# Fitting a nanobody to an NTF2 family protein

The starting design is a nanobody that rests its CDR loops and part of its framework against a largely helical surface of the target, a nuclear transport factor 2 (NTF2) family protein from the TACK group. All structures and binding outcomes here are computational estimates, and none has been measured.

Target sequence: MNADQKTLTEVTQTLKGMFEAYKRKDLSGVLSYWATDSDIVIIGSGEDEKAVGIGKVVEGLLRDWAQADITAIGVKNFTVSAAGVVAWFAADFTYNYKVQGKEGALPGRLTGVVEKRNGKWLWVQMHFSTPSTVQDKGQSWPKP

Starting binder: EVQLVESGGGLVQAGGSLRLSCVASGIISSLKIAAWYRQPPGNERDWVATIVDDTPWIADSVKGRFTVSRDNAKNTLYLQMNSLEPEDTATYYCWDALLKIWGQGTLVTVSS

Modelled complex:
Amino acid sequence: MNADQKTLTEVTQTLKGMFEAYKRKDLSGVLSYWATDSDIVIIGSGEDEKAVGIGKVVEGLLRDWAQADITAIGVKNFTVSAAGVVAWFAADFTYNYKVQGKEGALPGRLTGVVEKRNGKWLWVQMHFSTPSTVQDKGQSWPKP
Amino acid sequence: EVQLVESGGGLVQAGGSLRLSCVASGIISSLKIAAWYRQPPGNERDWVATIVDDTPWIADSVKGRFTVSRDNAKNTLYLQMNSLEPEDTATYYCWDALLKIWGQGTLVTVSS
């Protein structure tokens, strides 16, 4: 169900706040937006990028920041749905970054789930993916 | 109630060493996923080092000079600081990721 205006505003702000902390390489800032449950998960686009629990999330963040500076975050087609204290969202999402001074962009799609606890929306799941490089537009399956 | 208490700060000459300690009070085992930050006078807090269980991660700016470690039996996090420079002058804070709590800080002043 589409979120009401209050929830849309609040979830938009938690997304902006979390990614502003991420751009600053602010570990405690990023984690202030996340729940500490043992089953929180981040899935990134790389082959080895599934982090379950705070320890693996922290290691993933530190690795990201050791490899690049994140210069901008692009968000388009943002939709938010909610039921009770749970909200979920999807967006077209781009990381803009620098490696050794060279600019790059990683366009893809982001989904996530947040849960409201004590008046604050905490992240419990995030998934970023890129379109398959082996499926042309209109193809549901890569050629065998 | 869990509190984090830093100690070991003080005045030191450039080139010197200090070891900071952060002790977590209470019954609950703490500091398993924890970090050191520092706040230079008039500046924002900067990340210094993190430990995830027993695996250390060190900021590039202090790599080779600082090390982080944990004594699980004493519920204590350490920061060993060697070859100190005046730019290392700051209030140093301990932070626990699971409890989302900060210590009160310990001041380190490095004189030239």
């Amino acid at each position: 169900m589409n979120a009401d205006q209050k929830t849309l505003t609040e979830v938009t702000q938690t997304l902006k706040g979390m990614f502003e902390a991420y751009k600053r390489k602010d570990l405690s800032g990023v984690l202030s937006y996340w729940a500490t449950d043992s089953d929180i998960v981040i899935i990134g686009s790389g082959e080895d990028e599934k982090a379950v629990g705070i320890g693996k999330v922290v290691e993933g963040l530190l690795r990201d920041w050791a490899q690049a500076d994140i210069t901008a975050i692009g968000v388009k087609n943002f939709t938010v749905s909610a039921a009770g204290v749970v909200a979920w969202f999807a967006a077209d999402f781009t990381y803009n970054y620098k490696v050794q001074g060279k600019e790059g962009a990683l366009p893809g799609r982001l989904t996530g789930v947040v849960e409201k606890r004590n008046g604050k929306w905490l992240w419990v799941q995030m998934h970023f993916s890129t379109p398959s490089t082996v499926q042309d537009k209109g193809q549901s399956w890569p050629k065998p | 109630e869990v509190q984090l208490v830093e100690s070991g700060g003080g005045l030191v000459q450039a080139g010197g060493s200090l070891r900071l300690s952060c002790v977590a009070s209470g019954i609950i085992s703490s500091l398993k996923i924890a970090a050191w930050y520092r706040q230079p006078p008039g500046n924002e807090r900067d990340w210094v080092a993190t430990i995830v269980d027993d695996t250390p991660w060190i900021a590039d700016s202090v790599k080779g000079r600082f090390t982080v470690s944990r004594d699980n039996a004493k519920n204590t996090l350490y920061l060993q600081m060697n070859s100190l420079e005046p730019e290392d002058t700051a209030t140093y804070y301990c932070w626990d990721a699971l409890l989302k709590i900060w210590g009160q800080g310990t001041l380190v002043t490095v004189s030239s």

Numbering runs sequentially along each chain, without an antibody scheme. The binder's CDR2 residues T50, V52 and W57 lie along a helical stretch bearing target G55, V58, E59 and L62, while binder I33 and L98 meet target I54. Binder W95 covers target L27, S28 and L31, and binder K100 hydrogen-bonds to the target's backbone nearby. From the framework, Y37 and W102 meet target S28, and W47 touches target L62. This design is the initial running best.

## The CDR3 lysine and the CDR2 face

Problem: Binder K100, in CDR3, hydrogen-bonds to the backbone of target L31 and W34. Suppose someone swaps in K100L. Would that be an upgrade for binding?

Solution: No, it is a large predicted downgrade, and the binder can no longer be placed reliably on the target. Leucine's side chain cannot donate hydrogen bonds, so the change probably removes an anchor.

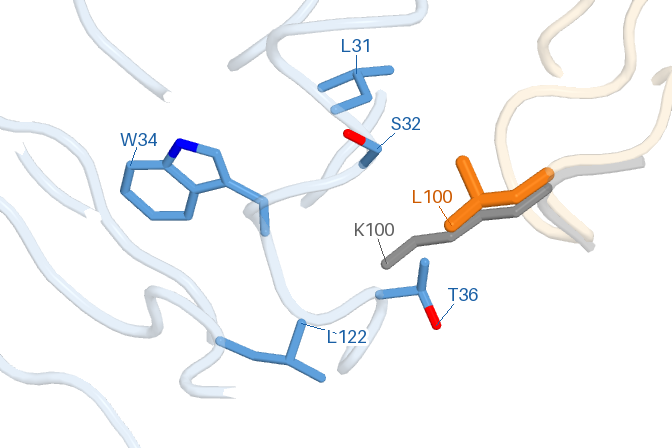
K100L near target L31, S32, W34, T36 and L122, with the old side chain gray, the new one orange and target residues blue. Each close-up shows one of several predicted models, with close polar atoms joined by dashes; the text follows the consensus of the predictions, so the two can differ.

Problem: Binder V52, in CDR2, rests against target G55, V58 and E59. Does V52G strengthen or weaken the complex?

Solution: It weakens the modelled complex. Glycine only grazes target E59, and binder W57 loses its contact with that residue. New contacts elsewhere, including a hydrogen bond from the backbone of binder D53 to target E59, apparently cannot replace valine's fit against the helix.

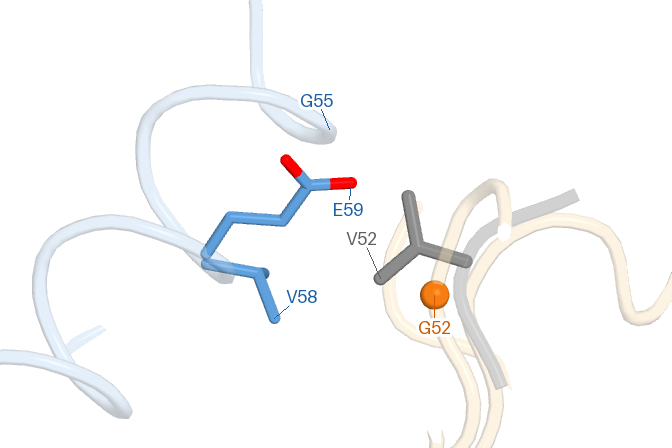
V52G beside target G55, V58 and E59.

Problem: Binder T50, also in CDR2, touches target L62. Say whether T50V hurts or helps binding.

Solution: It helps in the prediction, and the T50V design becomes the running best. Valine reaches target L27 as well as L62, and binder Y37 gains a hydrogen bond to target S28. Exchanging threonine's hydroxyl for a methyl preserves the shape while probably suiting these greasy leucines better.

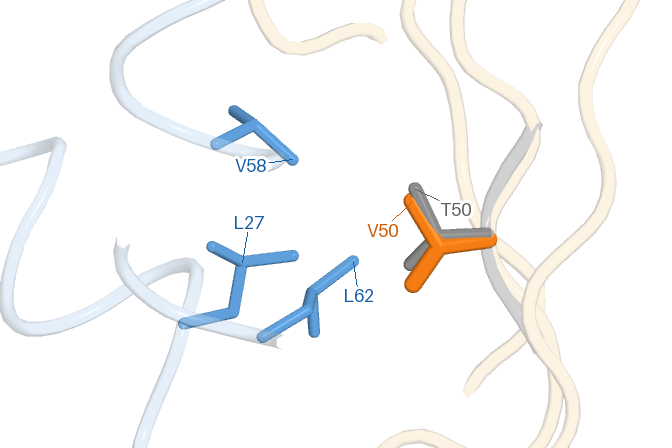
T50V among target L27, V58 and L62.

Problem: Binder V52 still sits against target G55, V58 and E59. Which better describes the V52A variant: a stronger binder than the running best, or a weaker one?

Solution: A weaker one, as computed. Alanine retains only the contact with target V58, and binder D53 now lies close to the similarly negative target E59. Both the thinner packing and the repulsion may contribute.

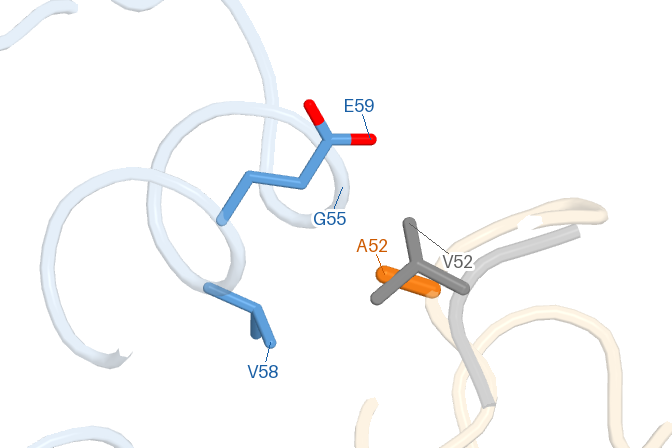
V52A beside target G55, V58 and E59.

Problem: Binder V50 contacts target L27 and L62. Does V50P help or hurt?

Solution: It is predicted to help, so P50 is carried forward in the running best. Proline touches the same leucines, and the contacts alone do not explain the gain. Its compact ring may fit more closely or steady the local backbone.

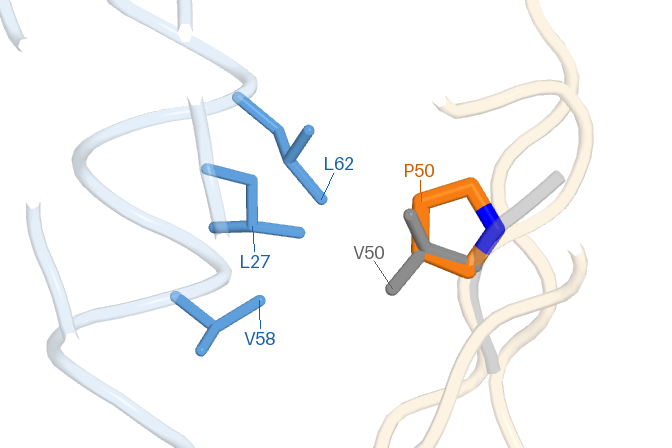
V50P among target L27, V58 and L62.

Problem: Binder P50 now nestles against target L27 and L62. Suppose P50M goes in. Would that be an upgrade?

Solution: No, the prediction is a steep downgrade. Methionine still meets both leucines, but binder W47 and K100 lose their hydrogen bonds to the backbone of target K25 and L31, respectively, and binder I33 leaves target V58. The longer side chain may wedge the surfaces apart.

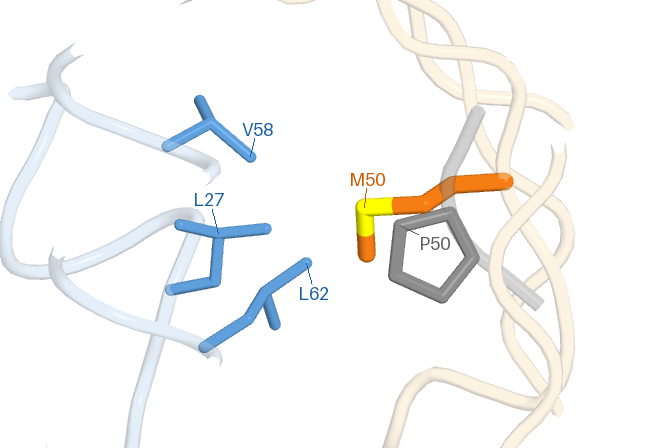
P50M among target L27, V58 and L62.

## The surface around target L31, V58 and L62

Problem: Binder A97, in CDR3, makes only glancing contact with target T36 and I54. Does A97V strengthen or weaken the complex?

Solution: It is expected to weaken it. Valine presses against target L31 and I54, but binder I33 loses target I54 and V58, and binder W95 loses target L27. The added bulk seems to gain local contact at its neighbours' expense.

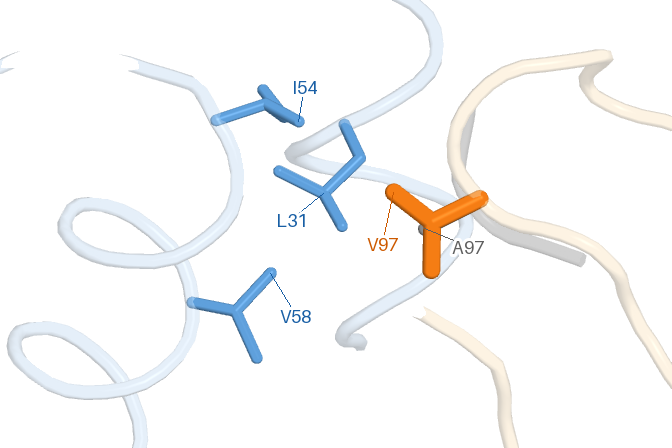
A97V near target L31, I54 and V58.

Problem: The ring of binder P50 lies against target L27 and L62. Say whether P50A hurts or helps binding.

Solution: It hurts predicted binding. Alanine loses target L27 and only brushes L62, although binder W57 picks up target R63. A lone methyl group is probably too small to fill the space beside the leucines.

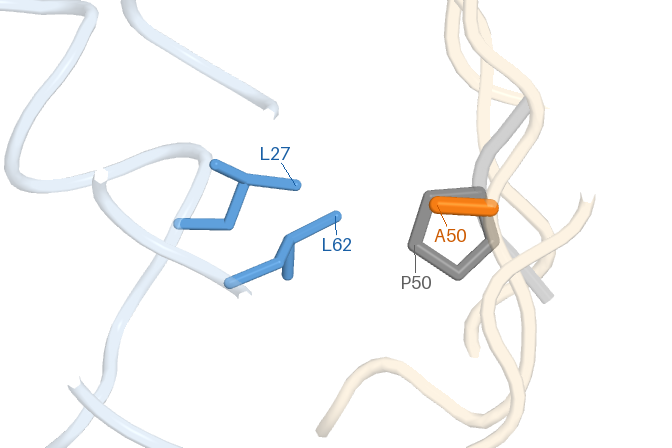
P50A beside target L27 and L62.

Problem: Binder K100 donates hydrogen bonds to the backbone of target L31 and W34. Is the K100A variant a stronger binder than the running best, or a weaker one?

Solution: A far weaker one by prediction, with no trustworthy bound arrangement. Since small alanine fares as poorly as larger leucine, the likely cause is the loss of lysine's charged, hydrogen-bonding tip.

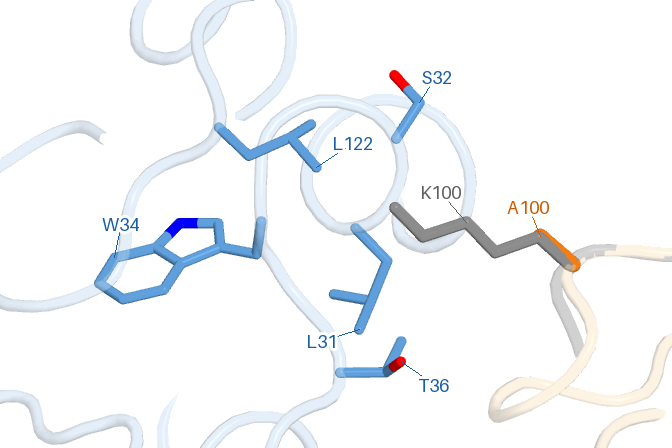
K100A laid onto the earlier design's pose, near target L31, S32, W34, T36 and L122.

Problem: Binder V52 occupies the patch formed by target G55, V58 and E59. Does V52Y help or hurt?

Solution: It hurts computed binding badly. Tyrosine keeps only the contact with target G55, and binder W57 loses target E59. A glycine leaves a shallow hollow on a helix, and the aromatic ring is probably too large for this one.

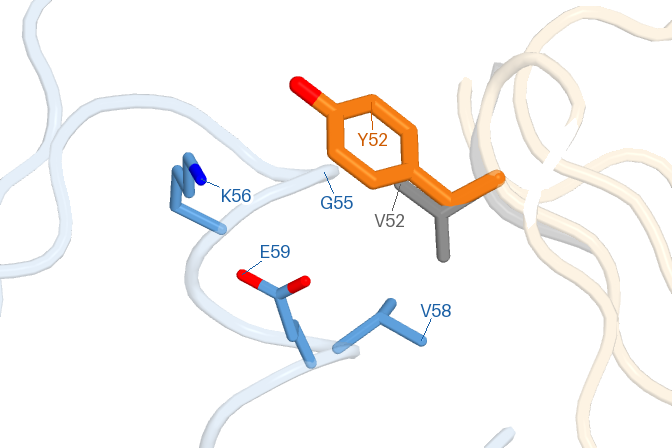
V52Y beside target G55, K56, V58 and E59.

Problem: The running best retains V52 against target G55, V58 and E59. Suppose someone swaps in V52L. Would binding get an upgrade?

Solution: No, a large downgrade is predicted. Leucine touches target V58 and E59 but misses G55, while binder W57 trades target E59 for R63. With smaller and larger replacements both falling short, this site appears to need valine's short, branched shape.

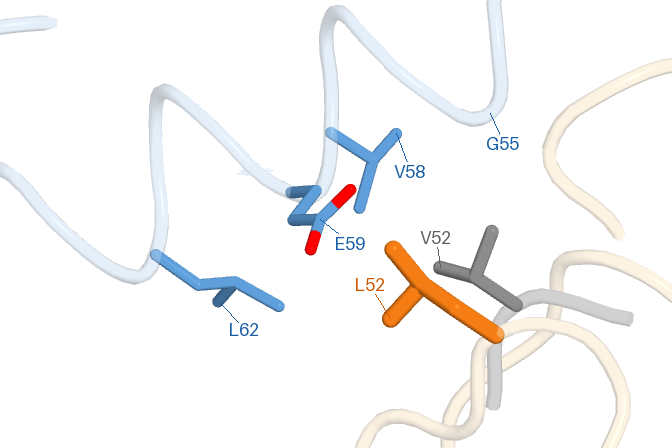
V52L beside target G55, V58, E59 and L62.

## Target I54 and the neighbouring patches

Problem: In the running best, CDR1 residue I33 lies against target I54, G55 and V58. Does I33V strengthen or weaken the complex?

Solution: It does neither in the prediction, so I33 stays. Valine reaches the same target residues, and binder W57 adds a contact with target R63. Isoleucine's extra carbon seems dispensable here.

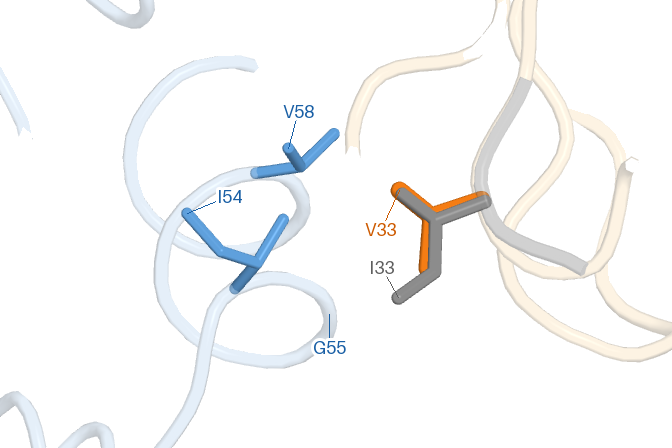
I33V beside target I54, G55 and V58.

Problem: Binder K100 ties CDR3 to the backbone of target L31 and W34. Say whether K100V hurts or helps binding.

Solution: It greatly hurts modelled binding. The nanobody sits in a different pose, with V100 against target R63. That contact probably reflects a binder displaced after losing its lysine anchor.

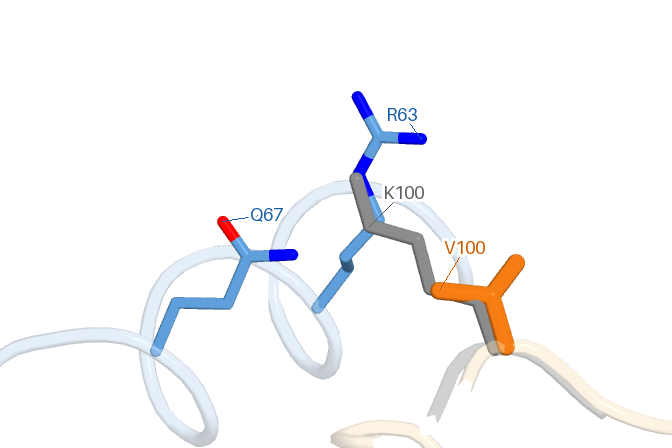
K100V near target R63 and Q67, with the old binder laid onto the new pose.

Problem: Binder A97 sits just within reach of target T36 and I54. Which better describes the A97L variant: stronger than the running best, or weaker?

Solution: Weaker, according to the prediction. Leucine contacts target L31 and I54, but binder I33 loses target G55 and V58, and binder L98 loses target I54. As with valine, a larger side chain here seems to disturb the surrounding fit.

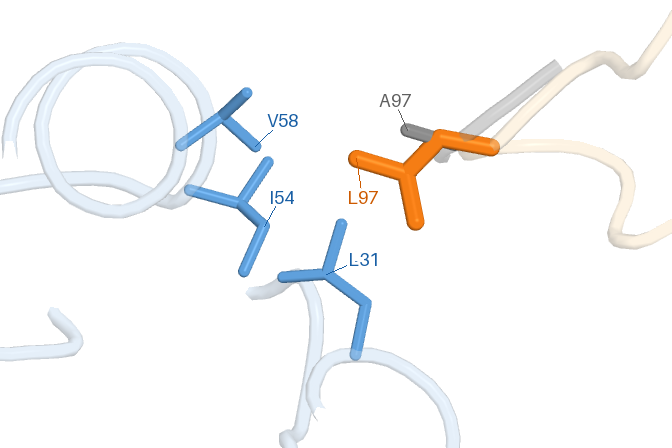
A97L near target L31, I54 and V58.

Problem: Binder L98, in CDR3, leans on target I54. Does L98N help or hurt?

Solution: Neither; predicted binding is about the same, and L98 stays. Asparagine only skims target T36 and I54, while binder W57 gains target R63. Tolerance of a polar replacement suggests that leucine's contact contributes little.

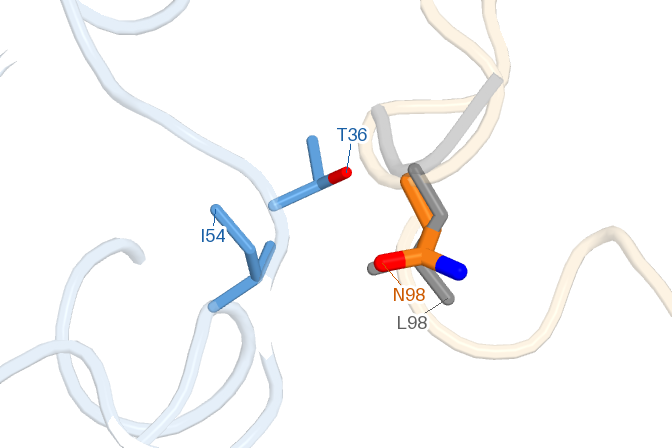
L98N beside target T36 and I54.

Problem: Binder P50 remains in contact with target L27 and L62. Suppose the change is P50W. Would that be an upgrade?

Solution: No, it is a severe computed downgrade, and no dependable placement of the binder emerges. There are no reliable contacts to interpret, but tryptophan probably overfills the site, consistent with the methionine trial.

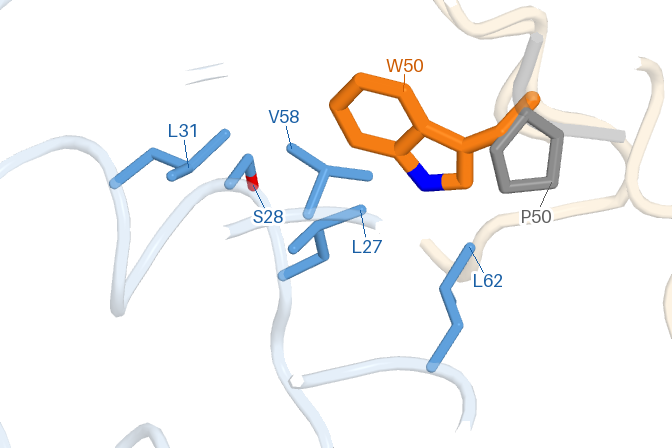
P50W among target L27, S28, L31, V58 and L62.

## The whole interface

The overall best design differs from the start only by T50P, reached by way of valine, and is predicted to bind far better, with a confidently modelled interface.

Final binder: EVQLVESGGGLVQAGGSLRLSCVASGIISSLKIAAWYRQPPGNERDWVAPIVDDTPWIADSVKGRFTVSRDNAKNTLYLQMNSLEPEDTATYYCWDALLKIWGQGTLVTVSS

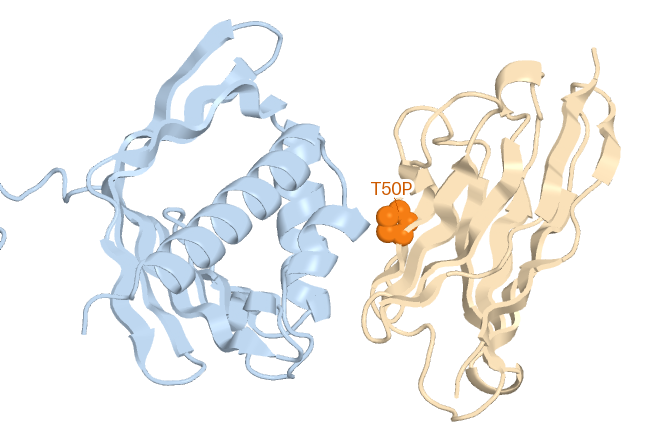
The final complex, with the target pale blue, the binder pale orange and the T50P side chain as orange spheres.

The predictions favor a binder that fits compact nonpolar side chains against the target's helices and hydrogen-bonds to its exposed backbone. Binder Y37, W47, W57, W95 and W102 supply the surrounding aromatic surface, with Y37 bonding to target S28 and W47 to the backbone of target K25, though no trial tests their importance.

Among the binder positions tested, 50, 52 and 100 appear to carry the interface. Position 50 does best with proline against target L27 and L62, position 52 with valine over target G55, V58 and E59, and position 100 with lysine reaching the backbone of target L31 and W34. Position 97 favors small alanine, whereas 33 accepts isoleucine or valine and 98 accepts leucine or asparagine.

The predictions argue against replacing binder K100 with a nonpolar residue, trimming positions 50 or 52, or adding bulk at 50, 52 or 97. On this surface, a hydrophobic side chain is favored when it fills its own space and leaves its neighbours' contacts intact.